# A minibinder for a nucleotidyltransferase domain-containing protein

The target is a nucleotidyltransferase domain-containing protein from Intrasporangiaceae.

Target sequence: MIERLSALRPRPSEAVAAKRAQVLAVLAEHRMSAPRVFGSAGRGTDGPGSDLDLLVDLADDGDLLDLIDGADALEELLGIPVDIVTSRSITADHEIARTAVPL

Starting binder: SKEMKKIMVKELEKVVEEFIKELEELKKFIDVPEKGAEKLLEMVKNFDEDDDIEDLIDLVKKMGKQIRLYKLIKQ

Predicted structure:
């Protein structure tokens, strides 16, 4: 019974909080910085089946493969699916930009 | 089989070429980092029979997912 409870998957918000420094390091390895959380985890309504939605700054020399590889590395680290949106791809008044909360 | 891998690689090449066209259209509206798609096309064209085709398929699928995400953001 206790072992089954320990196998429960954490909410994305809990997983990120537990491994914040490692998340920042993985993002930096892939030319990404300043992660902010949006979607259900950003609103505090996430559950065990939720994705982690991140808004990031991508370095000027970063490319699409950095986003893909970074999301994969985070998914491996956290055990949950990760979507990444770049800040330069949205305007400041976009709902994502207005509602995202710093990691 | 080797012939099936060649067919699959040709299909992946077409898919990535379409991704590049889609990114060029998105560029008209949002700032997207399109260079990665050309790198992926090169990886597909340089596919070696000793390489794992499944890894390449996964990467192409993930690029498609990212492009879909950009399309949603554009709205």
């Amino acid at each position: 019974m206790i072992e089954r409870l320990s196998a429960l998957r954490p909410r994305p918000s809990e997983a990120v909080a537990a491994k914040r420094a490692q998340v920042l390091a993985v993002l930096a390895e892939h030319r990404m910085s300043a992660p902010r959380v949006f979607g259900s985890a950003g609103r505090g309504t996430d559950g065990p089946g939720s994705d982690l939605d991140l808004l990031v700054d991508l370095a000027d020399d970063g490319d699409l493969l950095d986003l893909i590889d970074g999301a994969d590395a985070l998914e491996e680290l956290l055990g949950i699916p990760v979507d990444i949106v770049t800040s330069r791809s949205i305007t400041a008044d976009h709902e994502i930009a207005r509602t995202a909360v710093p990691l | 089989s080797k012939e099936m891998k060649k067919i699959m690689v040709k299909e992946l090449e077409k898919v990535v070429e379409e991704f590049i066209k889609e990114l060029e259209e998105l560029k008209k509206f949002i700032d997207v980092p399109e260079k990665g798609a050309e790198k992926l096309l090169e990886m597909v064209k340089n596919f070696d029979e000793d390489d794992d085709i499944e890894d390449l398929i996964d990467l192409v699928k993930k690029m498609g997912k990212q492009i879909r995400l950009y399309k949603l953001i554009k709205q």

Every structure and every effect on binding described here comes from computation, not from experiment.

## The binder's second and third helices

Does Leu72Lys reduce the binder's affinity for the target?

Prediction: No, it leaves it about as is. Neither side chain at this third-helix position keeps steady contact with the target. The binder's Tyr70 gains a hydrogen bond to the target's Thr86, without evident benefit, and the starting design stays.

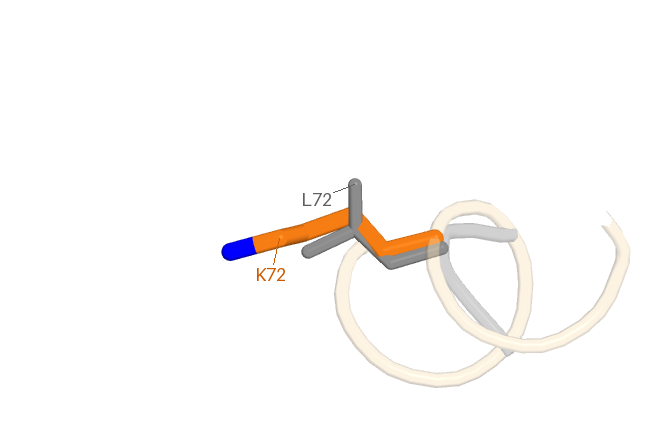
Leu72Lys, with the old side chain gray and the new one orange; target residues, blue in these close-ups, are too distant to appear. In every panel, a dashed line is a polar contact in that particular model; some don't hold up in repeat predictions, and the text doesn't count them.

What's the likely effect of Leu40Tyr?

Prediction: Likely a large loss in binding. Leu40, in the second helix, only grazes the target's Leu65. Tyrosine reaches both Leu65 and Ile68, but the binder's Lys39 stops resting against the target's Asp63. The larger ring may displace its neighbors.

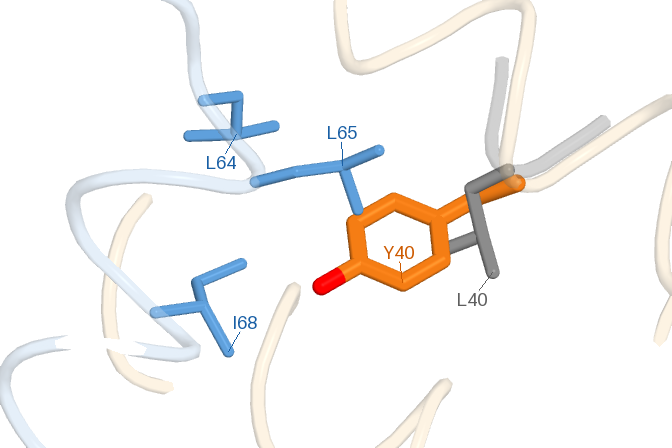
Leu40Tyr beside the target's Leu64, Leu65 and Ile68.

If the best design so far acquires Lys35Met/Lys65Gly/Tyr70Phe, which way does binding move?

Prediction: Downward, most likely. Loop position 35 brushes the target's Asp63 either way, and Phe70 adds the target's Leu64 to its contact with Ser89. Gly65 loses the salt bridge to the target's Asp83 and may loosen the third helix. That is a plausible cause, though the swaps are not separated.

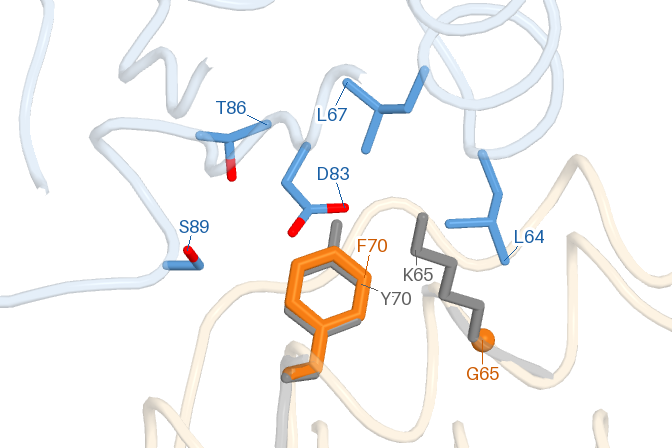
Tyr70Phe and Lys65Gly with the target's Leu64, Leu67, Asp83, Thr86 and Ser89.

Does Lys39Asn/Met63His/Tyr70Val weaken or strengthen binding?

Prediction: It weakens it greatly, and the mutant cannot be placed reliably on the target. The swaps remove the lysine that pairs with the target's Asp63, put a polar ring where methionine lies against Leu64, Leu65 and Ile68, and shorten the side chain meeting Ser89. Any of these could contribute.

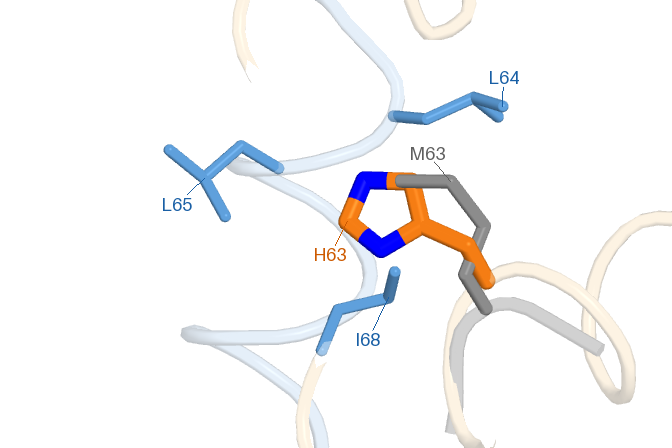
Met63His with the target's Leu64, Leu65 and Ile68.

Rate Gln66Phe: helps, hurts, or neutral?

Prediction: Hurts. Gln66, in the third helix, touches the target's Leu64 and hydrogen-bonds to the backbone of Ile84. Phenylalanine spreads over Leu64, Leu67 and Ile68 but cannot make that bond. The binder's Met63 also loses contact with Ile68, and its Lys39 no longer nestles against Asp63. Extra hydrophobic surface apparently does not repay these losses.

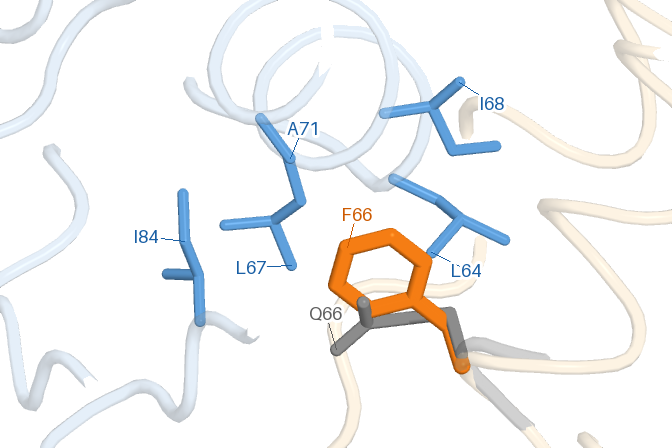
Gln66Phe among the target's Leu64, Leu67, Ile68, Ala71 and Ile84.

## Around the target's Asp63, Leu64 and Leu65

Does Gly36Glu reduce the binder's affinity?

Prediction: Yes, sharply, with no dependable bound structure. The binder's Gly36 sits in the loop before the second helix, skimming the target's Asp63, Leu64 and Leu65. There is probably little room for a side chain, and an acid beside Asp63 may add repulsion.

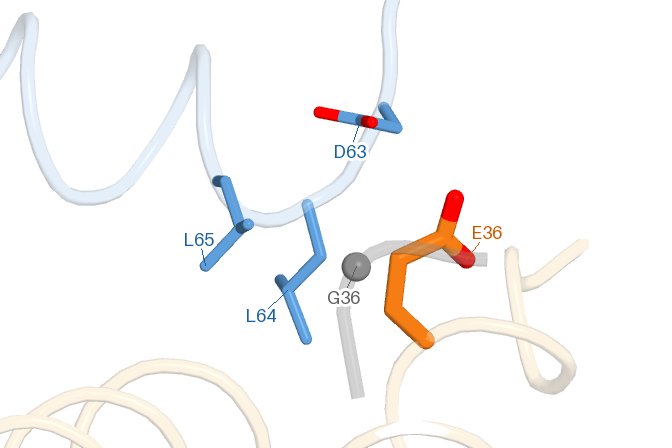
Gly36Glu next to the target's Asp63, Leu64 and Leu65.

What's the likely effect of Ala37Phe?

Prediction: Likely a large loss in binding. Ala37, at the start of the second helix, lightly touches the target's Leu64, whereas the mutant finds no convincing fit. A bulky ring may crowd either the target or the binder's own core.

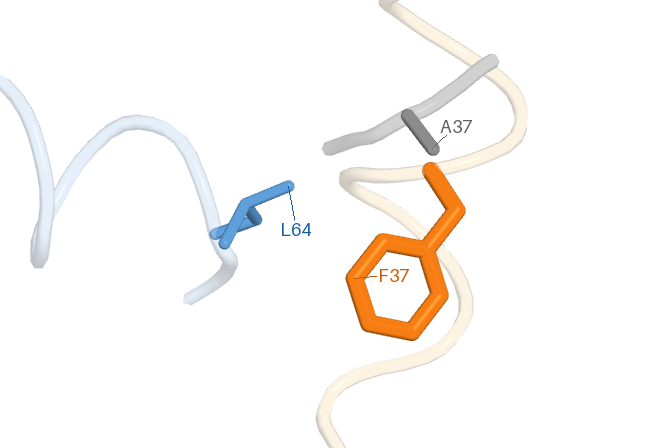
Ala37Phe near the target's Leu64.

Suppose the best design so far acquires Lys39Ile: where does binding go?

Prediction: Downward, most likely. In the second helix, Lys39 lays its hydrocarbon stem on the target's Leu65 and forms a salt bridge with Asp63. Isoleucine keeps only the Leu65 contact, suggesting that the charged tip matters.

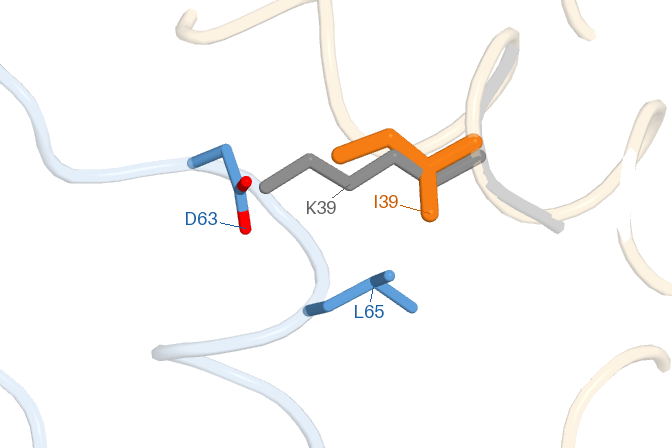
Lys39Ile with the target's Asp63 and Leu65.

Does Leu23Met/Lys65Arg/Tyr70Lys weaken or strengthen binding?

Prediction: It weakens it severely, leaving the binder's placement uncertain. Before the swaps, Leu23 in the first helix grazes the target's Leu64, Lys65 pairs with Asp83, and Tyr70 meets Ser89. Trading an aromatic ring for a charge near the target's leucines looks the harshest change, but none is tested alone.

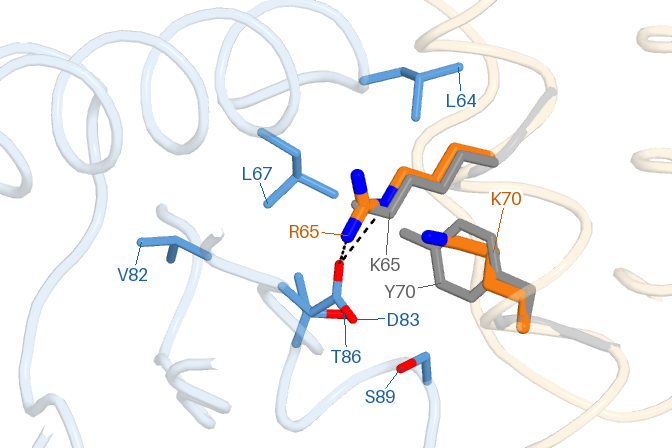
Lys65Arg and Tyr70Lys with the target's Leu64, Leu67, Val82, Asp83, Thr86 and Ser89.

## The binder's loop

Rate Lys35Gly: helps, hurts, or neutral?

Prediction: Helps, and this becomes the best design so far. Position 35 still only brushes the target's Asp63, but contacts shift elsewhere. The binder's Asp31 gains a backbone hydrogen bond to Ser89, while Tyr70 reaches Leu67 and hydrogen-bonds to Thr86. The target's Leu64 loses its backbone hydrogen bond with Pro33 and its packing with Met63 and Gln66. Glycine's flexibility may let the loop settle differently.

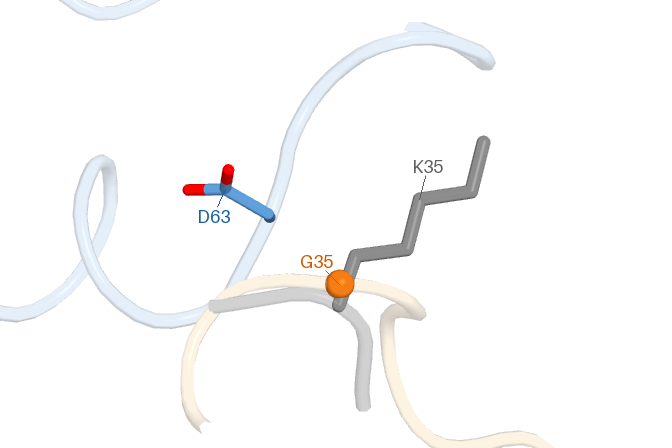
Lys35Gly near the target's Asp63.

Does Gly36His reduce the binder's affinity?

Prediction: Yes, drastically. Glycine's close approach to the target's Asp63, Leu64 and Leu65 again gives way to an unreliable complex. Since histidine fares like glutamate, size or backbone geometry is a likelier explanation than charge.

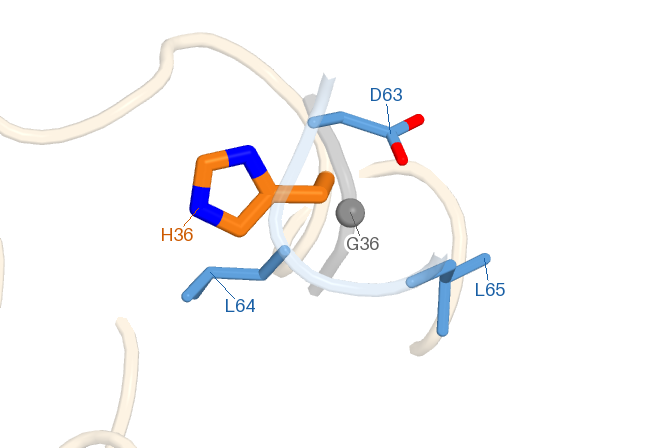
Gly36His next to the target's Asp63, Leu64 and Leu65.

What's the likely effect of Asp31Gln/Glu34Asp/Tyr70Phe?

Prediction: Likely a gain in binding, and all three swaps are carried forward. Gln31 stays against the target's Arg88 but gives up the salt bridge to it and the backbone bond to Ser89. Asp34 skims Gly62 and Asp63, and now Leu64 instead of Arg88. Phe70 loses the Thr86 hydrogen bond while keeping Leu64, Leu67 and Ser89.

The binder's Met63 and Gln66 regain the target's Leu64, and its Ile73 reaches Ser89. Closer packing may outweigh the lost polar bonds, though no single swap can take the credit.

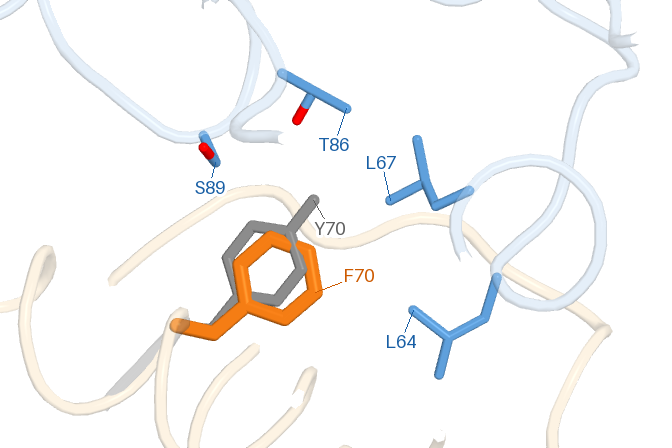
Tyr70Phe with the target's Leu64, Leu67, Thr86 and Ser89.

If the best design so far takes on Gln31Glu/Asp34Leu/Met43Leu, which way does binding move?

Prediction: Downward, most likely. Glu31 forms a salt bridge with the target's Arg88, but Leu34 drops aspartate's light contacts, and position 43 in the second helix has no steady contact either way. The binder's Pro33 loses Leu58 and its Ile73 loses Ser89, so the loop may sit less well despite the new charge pair.

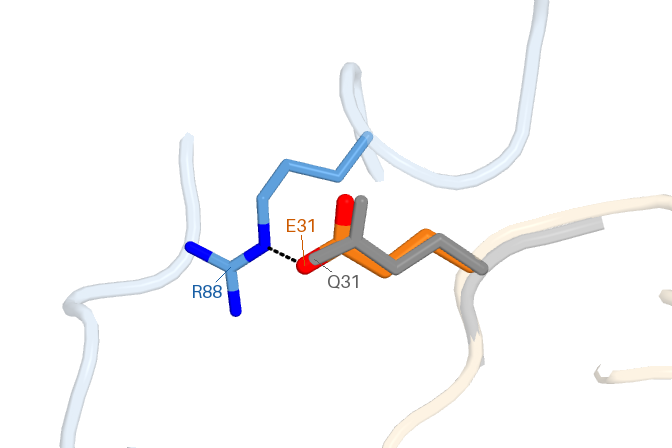
Gln31Glu beside the target's Arg88.

## The first helix and the partners of the target's Arg88 and Leu64

Does Ile7Ala weaken or strengthen binding?

Prediction: It strengthens it, giving a new best design so far. Neither residue at this first-helix position holds contact with the target, so the contacts do not explain the gain.

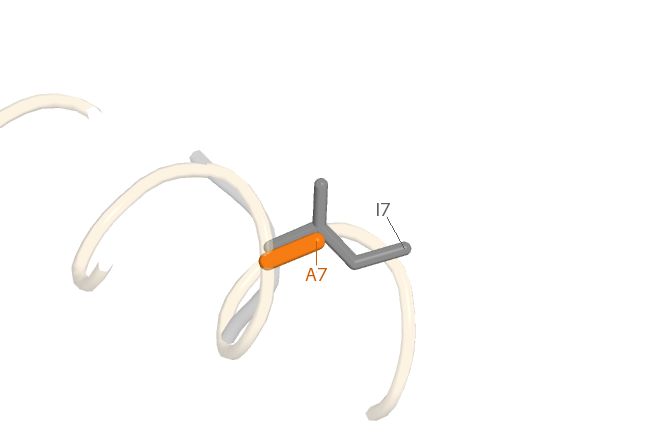
Ile7Ala, with no target residue near enough to be drawn.

Rate Leu23Glu: helps, hurts, or neutral?

Prediction: Hurts badly. The binder's Leu23 now sits firmly against the target's Leu64, which glutamate hardly reaches. A charge is probably costly in this hydrophobic spot.

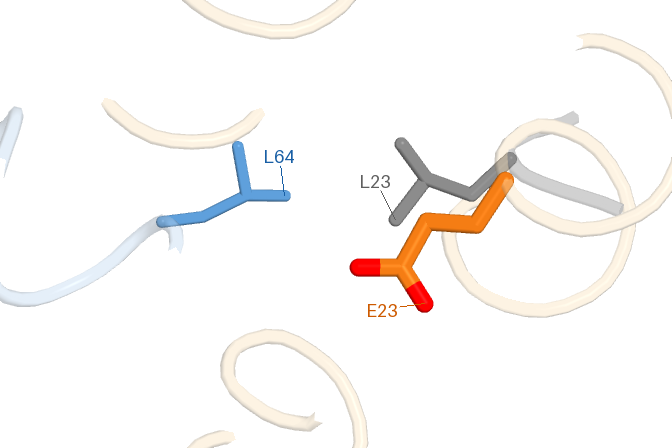
Leu23Glu near the target's Leu64.

Does Gln31Asp reduce the binder's affinity?

Prediction: No, it stays about the same, and Gln31 is retained. Aspartate restores the salt bridge with the target's Arg88 and the backbone bond to Ser89, perhaps at an offsetting cost in shedding water. This suggests that the earlier triple mutant's gain owes more to Glu34Asp, Tyr70Phe or both.

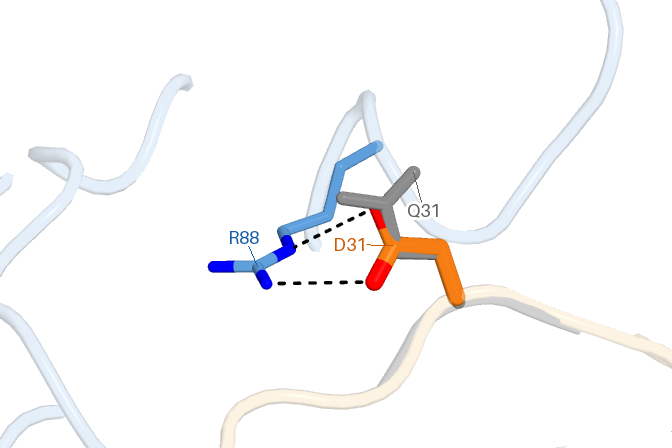
Gln31Asp beside the target's Arg88.

What's the likely effect of Gln31Asp/Val44Ala/Met63Phe?

Prediction: Likely a loss in binding. Asp31 again makes its bonds to the target's Arg88 and Ser89, and position 44 in the second helix has no steady contact. Phe63 meets Leu64, Leu65 and Ile68 as methionine does, while the binder's Gln66 adds Ile68. Since Gln31Asp alone is neutral, suspicion falls on the other two swaps.

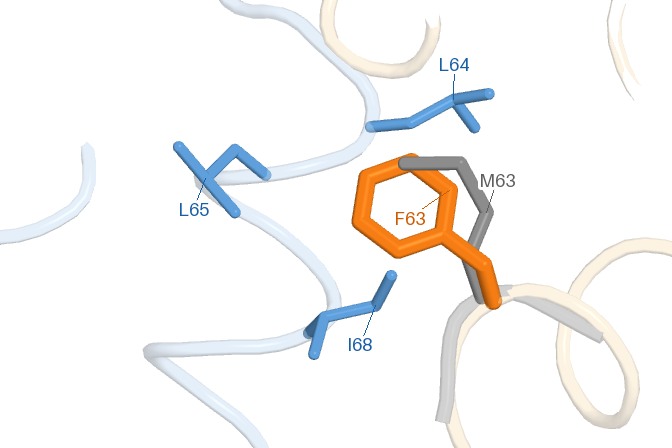
Met63Phe, within the triple mutant, against the target's Leu64, Leu65 and Ile68.

Suppose the best design so far acquires Met63Phe alone: where does binding go?

Prediction: Downward, most likely, so this swap could account for the preceding loss. Both side chains reach the target's Leu64, Leu65 and Ile68 from the third helix, leaving the contacts uninformative. Flexible methionine may follow that surface better than a rigid ring.

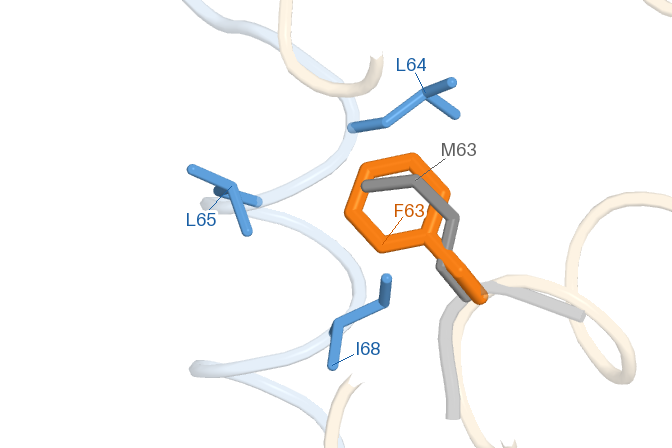
Met63Phe on its own against the target's Leu64, Leu65 and Ile68.

## What this target wants

The best design overall carries Ile7Ala/Asp31Gln/Glu34Asp/Lys35Gly/Tyr70Phe. It is predicted to bind far better than the starting design, with a confidently modelled interface.

Final binder: SKEMKKAMVKELEKVVEEFIKELEELKKFIQVPDGGAEKLLEMVKNFDEDDDIEDLIDLVKKMGKQIRLFKLIKQ

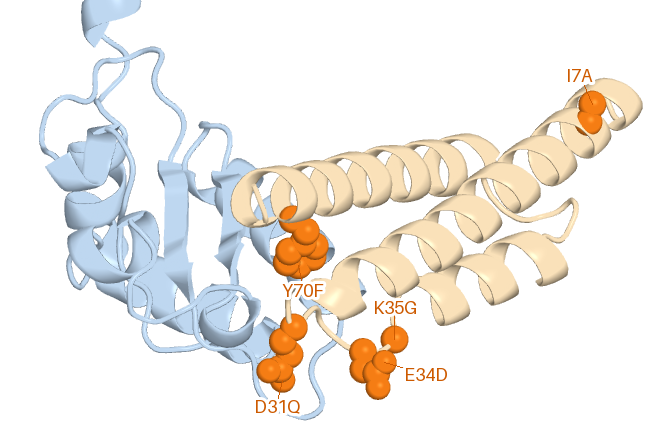
The final complex, with the target pale blue, the binder pale orange and the side chains that differ from the start as orange spheres.

The predictions favor a close hydrophobic fit around the target's Leu64, Leu65 and Ile68, supplied by the binder's Leu23, Pro33, Leu59, flexible Met63 and aromatic Phe70. The binder's Leu69 and Ile73 extend this cover to the target's Val85.

Polar partners frame the patch. The binder's Lys39, Lys62 and Lys65 pair with the target's Asp63, Asp72 and Asp83 respectively, although only Lys39 is tested alone. The binder's Gln66 supplies a hydrogen bond to the target's Ile84 backbone, which a ring cannot replace. Opposite the target's Arg88, glutamine and aspartate serve about equally at binder position 31.

In and beside the binder's loop, the predictions favor small residues: glycine at 35 and 36, and alanine at 37. They argue against a charge at binder position 23, losing the charge at 39, and bulky rings at 36, 37, 40, 63 or 66, even where those rings add contacts.